Researcher: A methionine on one of the target's helices lies at the heart of this site, with several binder side chains gathered around it. The target is a YbjN domain-containing protein from Corynebacterium, and the design is a 92-residue minibinder.

Target sequence: MALPKVTHARVESFLTGEGLNFGRDDDDDIVVGFDGLTFFITVQEDLLRVSGWWHAELTDDDAVGRALAAANALNQDLVAPKTVIGGTRPSIIFENALKTTAGRTDEQLGAFLVMSLRTSFMVAERLATDLPDLAPAAEESPEEEN

Starting binder: MTIKEKLLELIKEKLPAATEKKAKMMAELAADFYLFYGGLVSRRGANDLAQFVTHDVGFKPKSEEDKERIKDVLLEVLLYAQEEVEKEEANN

How do they fit together?

Modeller: All the structures and binding outcomes here are computed predictions, not measurements. That methionine is target Met115, which meets Leu29, Asp32, Phe33 and Phe36 from the binder's second helix. The binder's third helix runs past the target stretch from Gln76 to Ala80 and also reaches target Arg118, Thr119, Met122 and Arg126. Binder Lys22, Phe59 and Lys60 touch the target's acidic C-terminal tail. Each variant is made from the running best and compared with it.

Researcher: What does F36W do in the binder's second helix?

Modeller: It is predicted to be strongly deleterious. Phe36 nestles among target Ala80, Asn96, Phe112, Met115 and Thr119, whereas with tryptophan the binder has no reliable placement. The larger indole ring probably exceeds the room available.

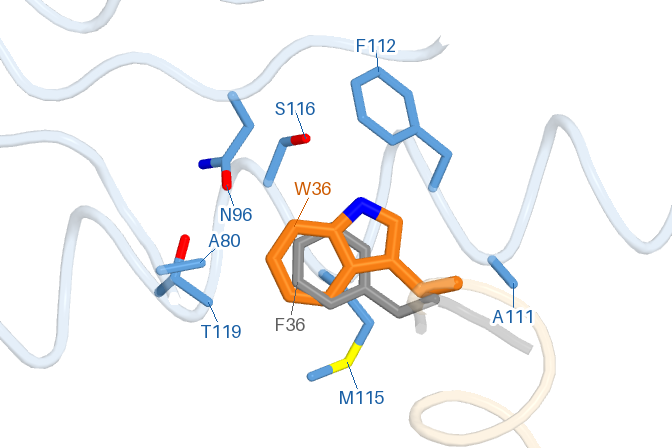
F36W is shown with the old side chain gray, the new one orange and target residues, including Phe112 and Met115, blue. Here and below, any dashes link polar atoms that lie close in one sampled model; the text counts only contacts that most of the models share.

Researcher: And F52Q, in the third helix?

Modeller: This mutation is also predicted to be strongly deleterious. Phe52 rests against target Thr119 and Met122, and glutamine leaves the binding arrangement uncertain. A polar amide is likely a poor cover for the methionine and the threonine's methyl group.

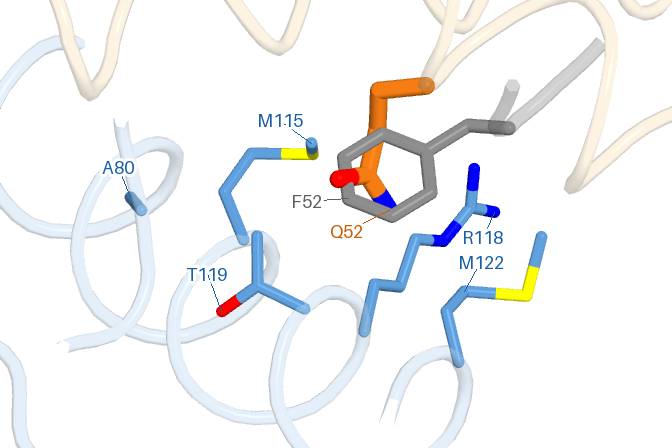
F52Q is overlaid on the earlier pose, near target Thr119 and Met122.

Researcher: What about F33Y, back in the second helix?

Modeller: It is predicted to be neutral, so the start remains the running best. Either ring lies against target Met115, and the added hydroxyl finds no evident partner.

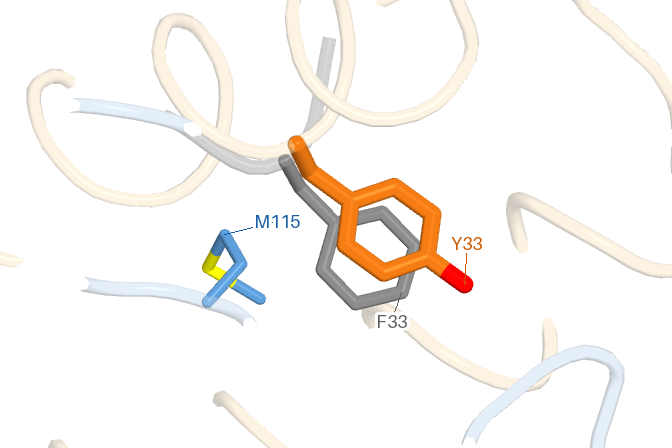
F33Y is shown beside target Met115.

Researcher: How does the third helix take a charge reversal, D48R?

Modeller: The prediction is strongly deleterious. Asp48 fits against target Leu78 and Val79 and hydrogen bonds to the backbone of Val79 and Ala80. With arginine, no dependable complex emerges. A short carboxylate can accept hydrogen bonds from a loop's backbone amides, a job that a long, positive donor presumably cannot take over.

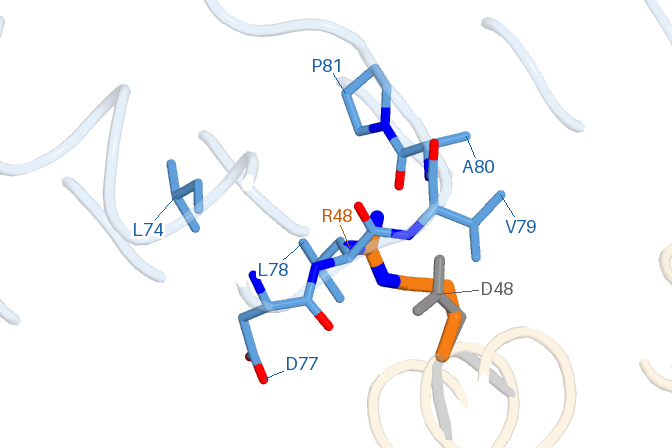
D48R is overlaid on the earlier pose, beside target Leu78, Val79 and Ala80.

Researcher: Suppose binder position 36 gets smaller, with F36V?

Modeller: That is predicted to be neutral and is not kept. Valine retains target Phe112 and Met115 and adds Ala111, but gives up Ala80, Asn96 and Thr119. Meanwhile binder Tyr37 shifts from target Val79 to Ala80 and Met115, and binder Leu40 reaches Val79. These neighbours may compensate for the smaller hydrophobic side chain.

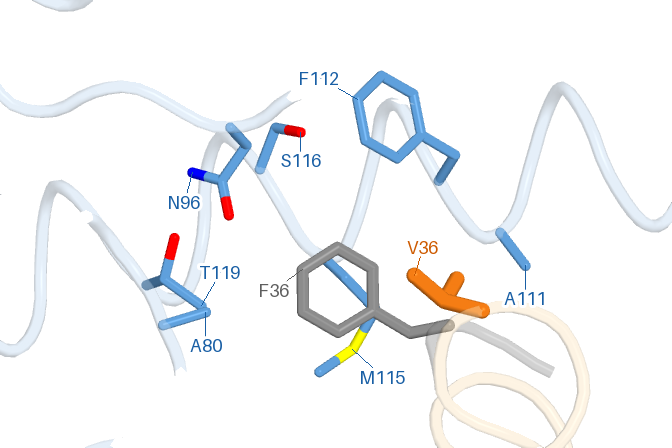
F36V is shown among target residues including Ala111, Phe112 and Met115.

Researcher: What follows from R44D in the third helix?

Modeller: The predicted effect is neutral. Arg44 hydrogen bonds to the backbone of target Gln76, while aspartate only grazes Val79. That bond appears to be dispensable.

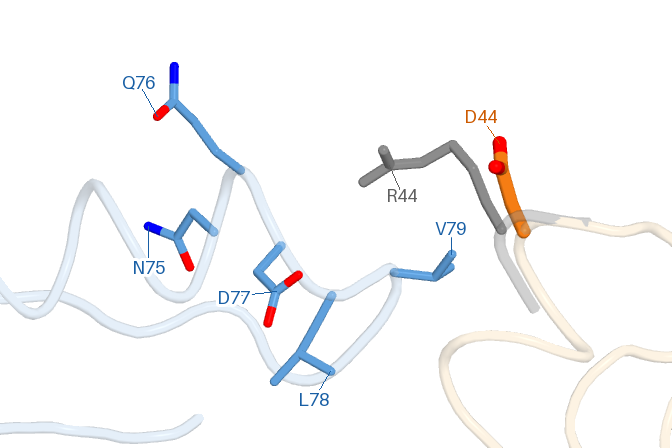
R44D is shown beside the target stretch from Asn75 to Val79.

Researcher: How does F52T fare?

Modeller: It is predicted to be deleterious. The ring that covers target Thr119 and Met122 is gone, and the binder cannot be placed with confidence. Threonine is both short and polar, so, taken with glutamine, it suggests a need for hydrophobic bulk here.

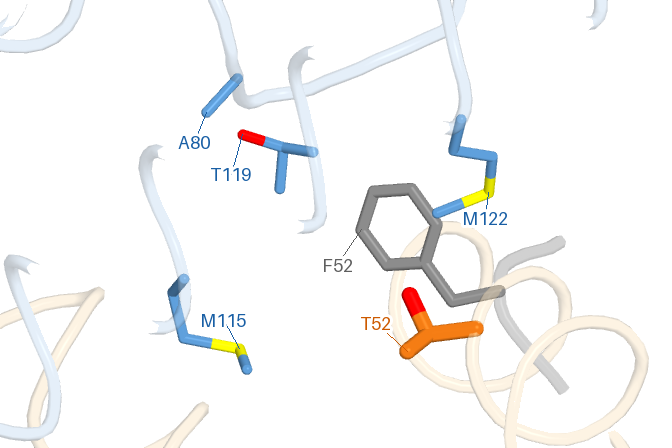
F52T is shown with target Ala80, Met115, Thr119 and Met122.

Researcher: And Y37M, in the second helix?

Modeller: It is predicted to be strongly beneficial and becomes the running best. Methionine lies on target Val79, just as tyrosine does. Elsewhere, binder Gln51 gains contact with target Met122, and binder Phe33 loses Met115. A flexible, nonpolar chain may fit the valine more comfortably than a rigid phenol, though these modest contact changes do not explain so large a gain.

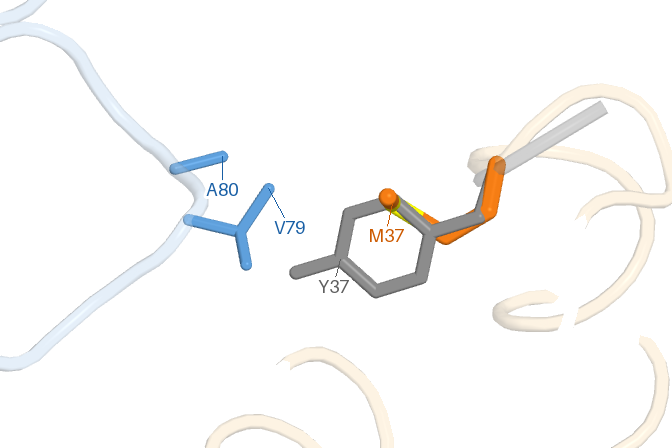
Y37M is shown beside target Val79 and Ala80.

Researcher: With Met37 in place, what does V85Y do in the fourth helix?

Modeller: The mutation is predicted to be beneficial, making Y37M/V85Y the running best. Val85 has no consistent contact with the target, but tyrosine leans on target Glu107 and hydrogen bonds to it. Its length and hydroxyl suit a carboxylate beyond valine's reach. Binder Glu88 also comes close to Glu107, an unfavourable pairing of like charges that the new interaction apparently outweighs.

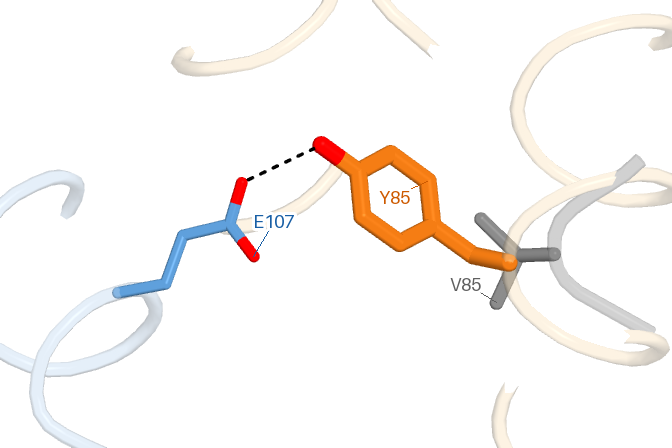
V85Y is shown with target Glu107.

Researcher: What about F59N, in the loop after the third helix?

Modeller: Asparagine there is predicted to be deleterious. Phe59 touches Asn146 at the very end of the target, and its replacement keeps no lasting contact. The cost could come from that loss or from a change in the binder's own loop, and the contacts cannot tell these apart.

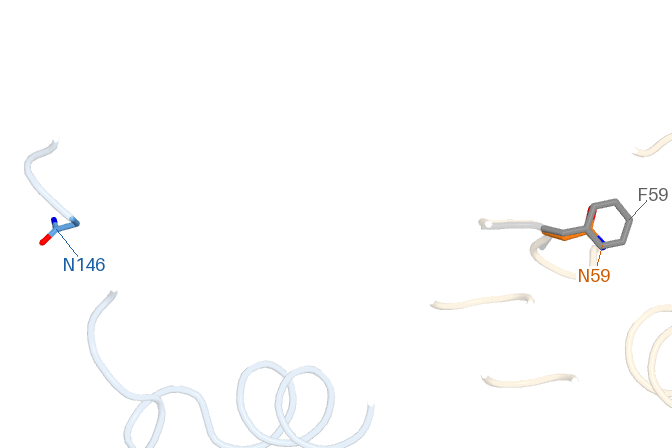
F59N is shown with target Asn146.

Researcher: How does K22L turn out in the second helix?

Modeller: It comes out neutral in the prediction. Lys22 hydrogen bonds to the backbone of target Glu145 and touches Asn146, while leucine has no stable partner on the target. This attachment to the tail seems to contribute little, perhaps because chain ends are often mobile.

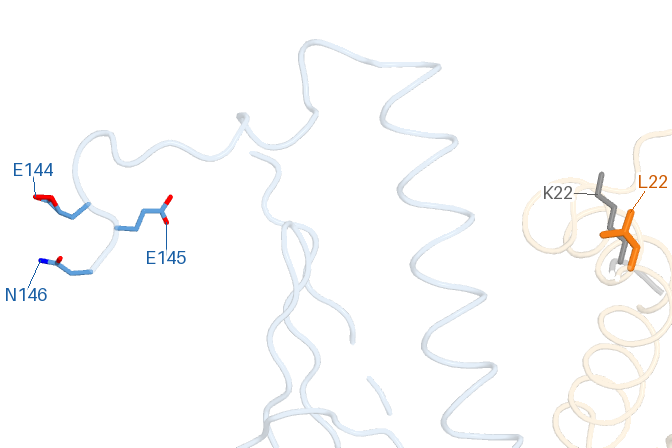
K22L is shown near target Glu144, Glu145 and Asn146.

Researcher: What if binder position 36 carries a charge, as in F36E?

Modeller: That is predicted to be strongly deleterious. Phenylalanine sits in the pocket around target Phe112 and Met115, but glutamate yields no trustworthy pose. Burying a carboxylate there is probably costly. Together with tryptophan and valine, this points to a nonpolar side chain no larger than phenylalanine.

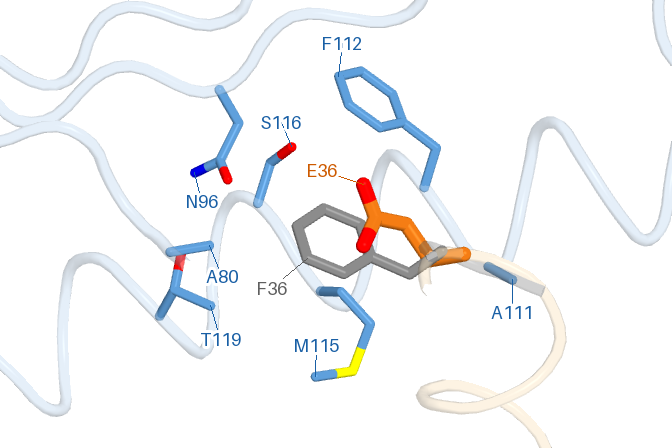
F36E is shown among target residues including Ala80, Phe112 and Met115.

Researcher: And removing a charge from the second helix with D32N?

Modeller: The change is predicted to be neutral. Aspartate and asparagine both rest on target Ala111 and Met115, so their similar shape seems sufficient with or without the charge.

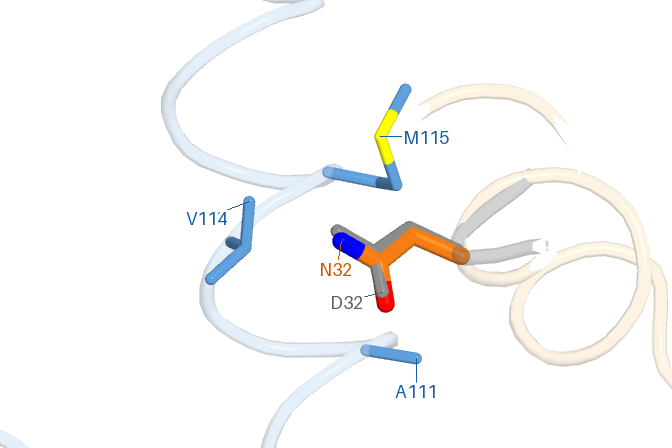
D32N is shown with target Ala111, Val114 and Met115.

Researcher: What happens with F52L?

Modeller: Leucine is predicted to be beneficial, and the running best becomes Y37M/F52L/V85Y. In the preceding design, Phe52 contacts target Met115, Arg118, Thr119 and Met122. Leucine keeps all but Met115, while binder Phe36 loses touch with Thr119. Since no contact is added, the gain may reflect an easier fit. Leucine supplies the hydrophobic bulk that glutamine and threonine lack, in less space than a ring.

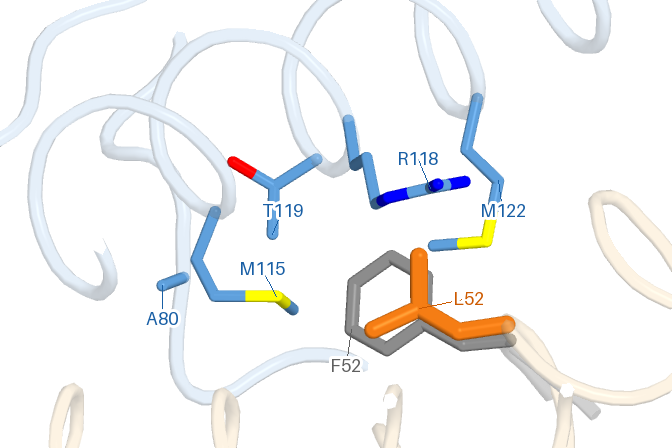
F52L is shown near target Met115, Arg118, Thr119 and Met122.

Researcher: How does D32N behave on this new background?

Modeller: Again it is predicted to be neutral, and Asp32 stays. The contacts with target Ala111 and Met115 persist, so Leu52 does not appear to alter what this position needs.

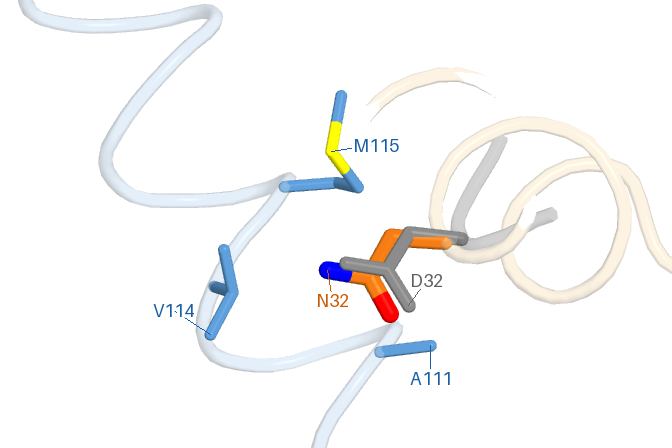
D32N is shown beside target Ala111, Val114 and Met115.

Researcher: What does D48P do?

Modeller: A strongly deleterious effect is predicted. Proline still touches target Leu78 and Val79 but lacks aspartate's hydrogen bonds to the loop backbone. Binder His55 also loses a hydrogen bond to target Glu125, binder Asp56 loses its packing against Arg118, and binder Leu29 moves from Met115 to Arg118. The missing loop bonds are a likely cause, and proline may distort the third helix as well.

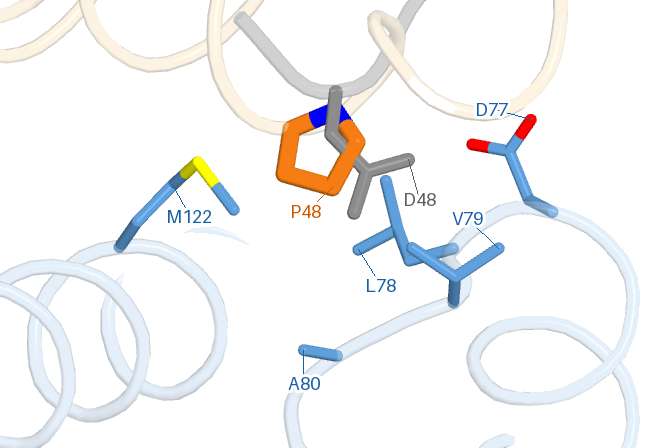
D48P is shown near target Leu78, Val79 and Ala80.

Researcher: And L35N, in the second helix?

Modeller: This variant is predicted to be neutral. Leu35 lies against target Glu107 and Ala111. Asparagine gives up Ala111 but stays on Glu107 and hydrogen bonds to it, plausibly an even trade of nonpolar contact for a polar one.

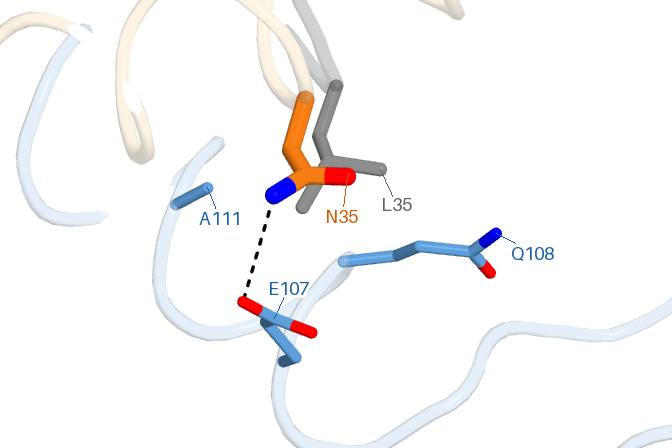
L35N is shown with target Glu107, Gln108 and Ala111.

Researcher: How about D48W?

Modeller: It is predicted to be strongly deleterious. Tryptophan spreads over target Leu78, Val79, Ala80, Thr119 and Met122 and hydrogen bonds to the Ala80 backbone, and binder Arg44 gains contact with Val79. However, the bond to the Val79 backbone disappears, binder Asn47 and Gln51 lose their hydrogen bonds to target Asp77, and binder Leu52 leaves Arg118. Broader contact apparently cannot replace the polar network around a compact aspartate.

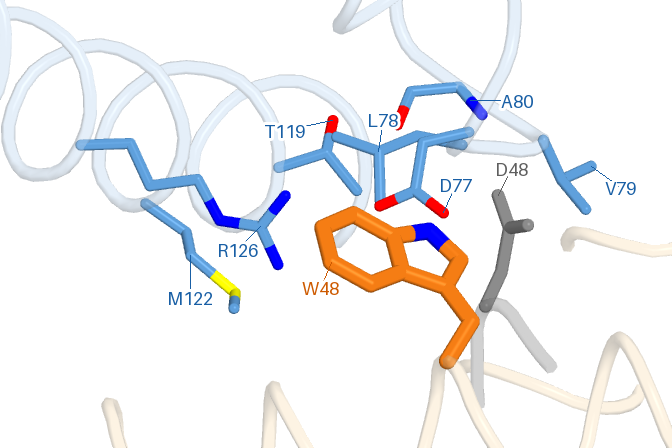
D48W is shown among target residues including Asp77, Val79, Ala80 and Met122.

Researcher: What is the effect of F33V?

Modeller: The prediction is neutral, so the running best stands. Phe33 is back against target Met115 in that design, and valine keeps the contact. Binder Leu52 gains Met115 as Leu29 loses it, and binder Asp56 loses its packing against target Arg118. With both tyrosine and valine tolerated, the exact shape at position 33 seems unimportant.

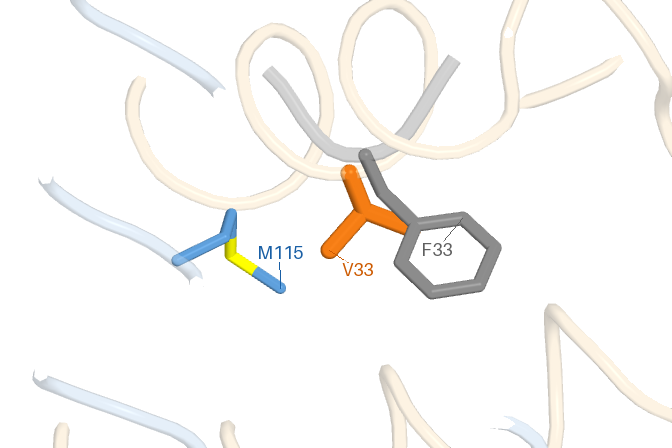
F33V is shown beside target Met115.

Researcher: Which design is best overall?

Modeller: It is Y37M/F52L/V85Y. Relative to the start, the combination is predicted to be strongly beneficial, and its interface is modelled with confidence.

Final binder: MTIKEKLLELIKEKLPAATEKKAKMMAELAADFYLFMGGLVSRRGANDLAQLVTHDVGFKPKSEEDKERIKDVLLEVLLYAQEEYEKEEANN

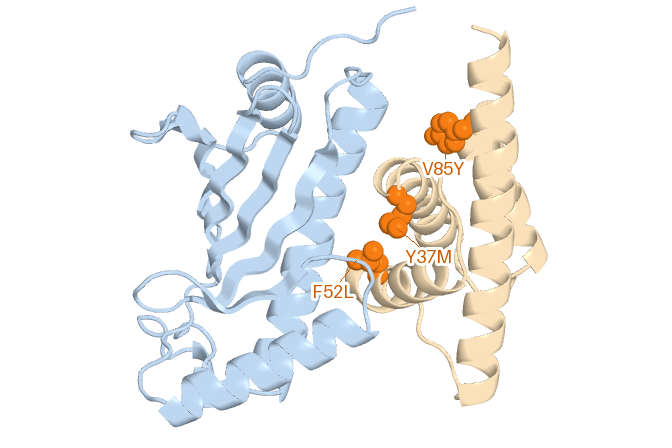
The final complex is shown with the target pale blue, the binder pale orange and the Y37M/F52L/V85Y side chains as orange spheres.

Researcher: What, then, does this target want from a binder?

Modeller: The predictions favor an interface built on binder positions 36, 37, 48 and 52. At 48 they favor aspartate, bonded to the backbone of target Val79 and Ala80, and disfavor arginine, proline and tryptophan. Beside it they favor hydrophobic side chains of the appropriate size: phenylalanine or valine at 36 against target Phe112 and Met115, methionine at 37 against Val79, and leucine at 52 against Thr119 and Met122. They argue against extra bulk or a negative charge at 36, and against polar residues at 52.

At the edge, the predictions favor tyrosine at binder position 85 to reach target Glu107. They also favor keeping binder Phe59 over asparagine, although its contact with the tail is absent from the final model. Binder positions 22, 32, 33, 35 and 44 tolerate the mutations tried. Across the site, predicted binding appears to depend more on how well a side chain fits than on how much of the target it touches.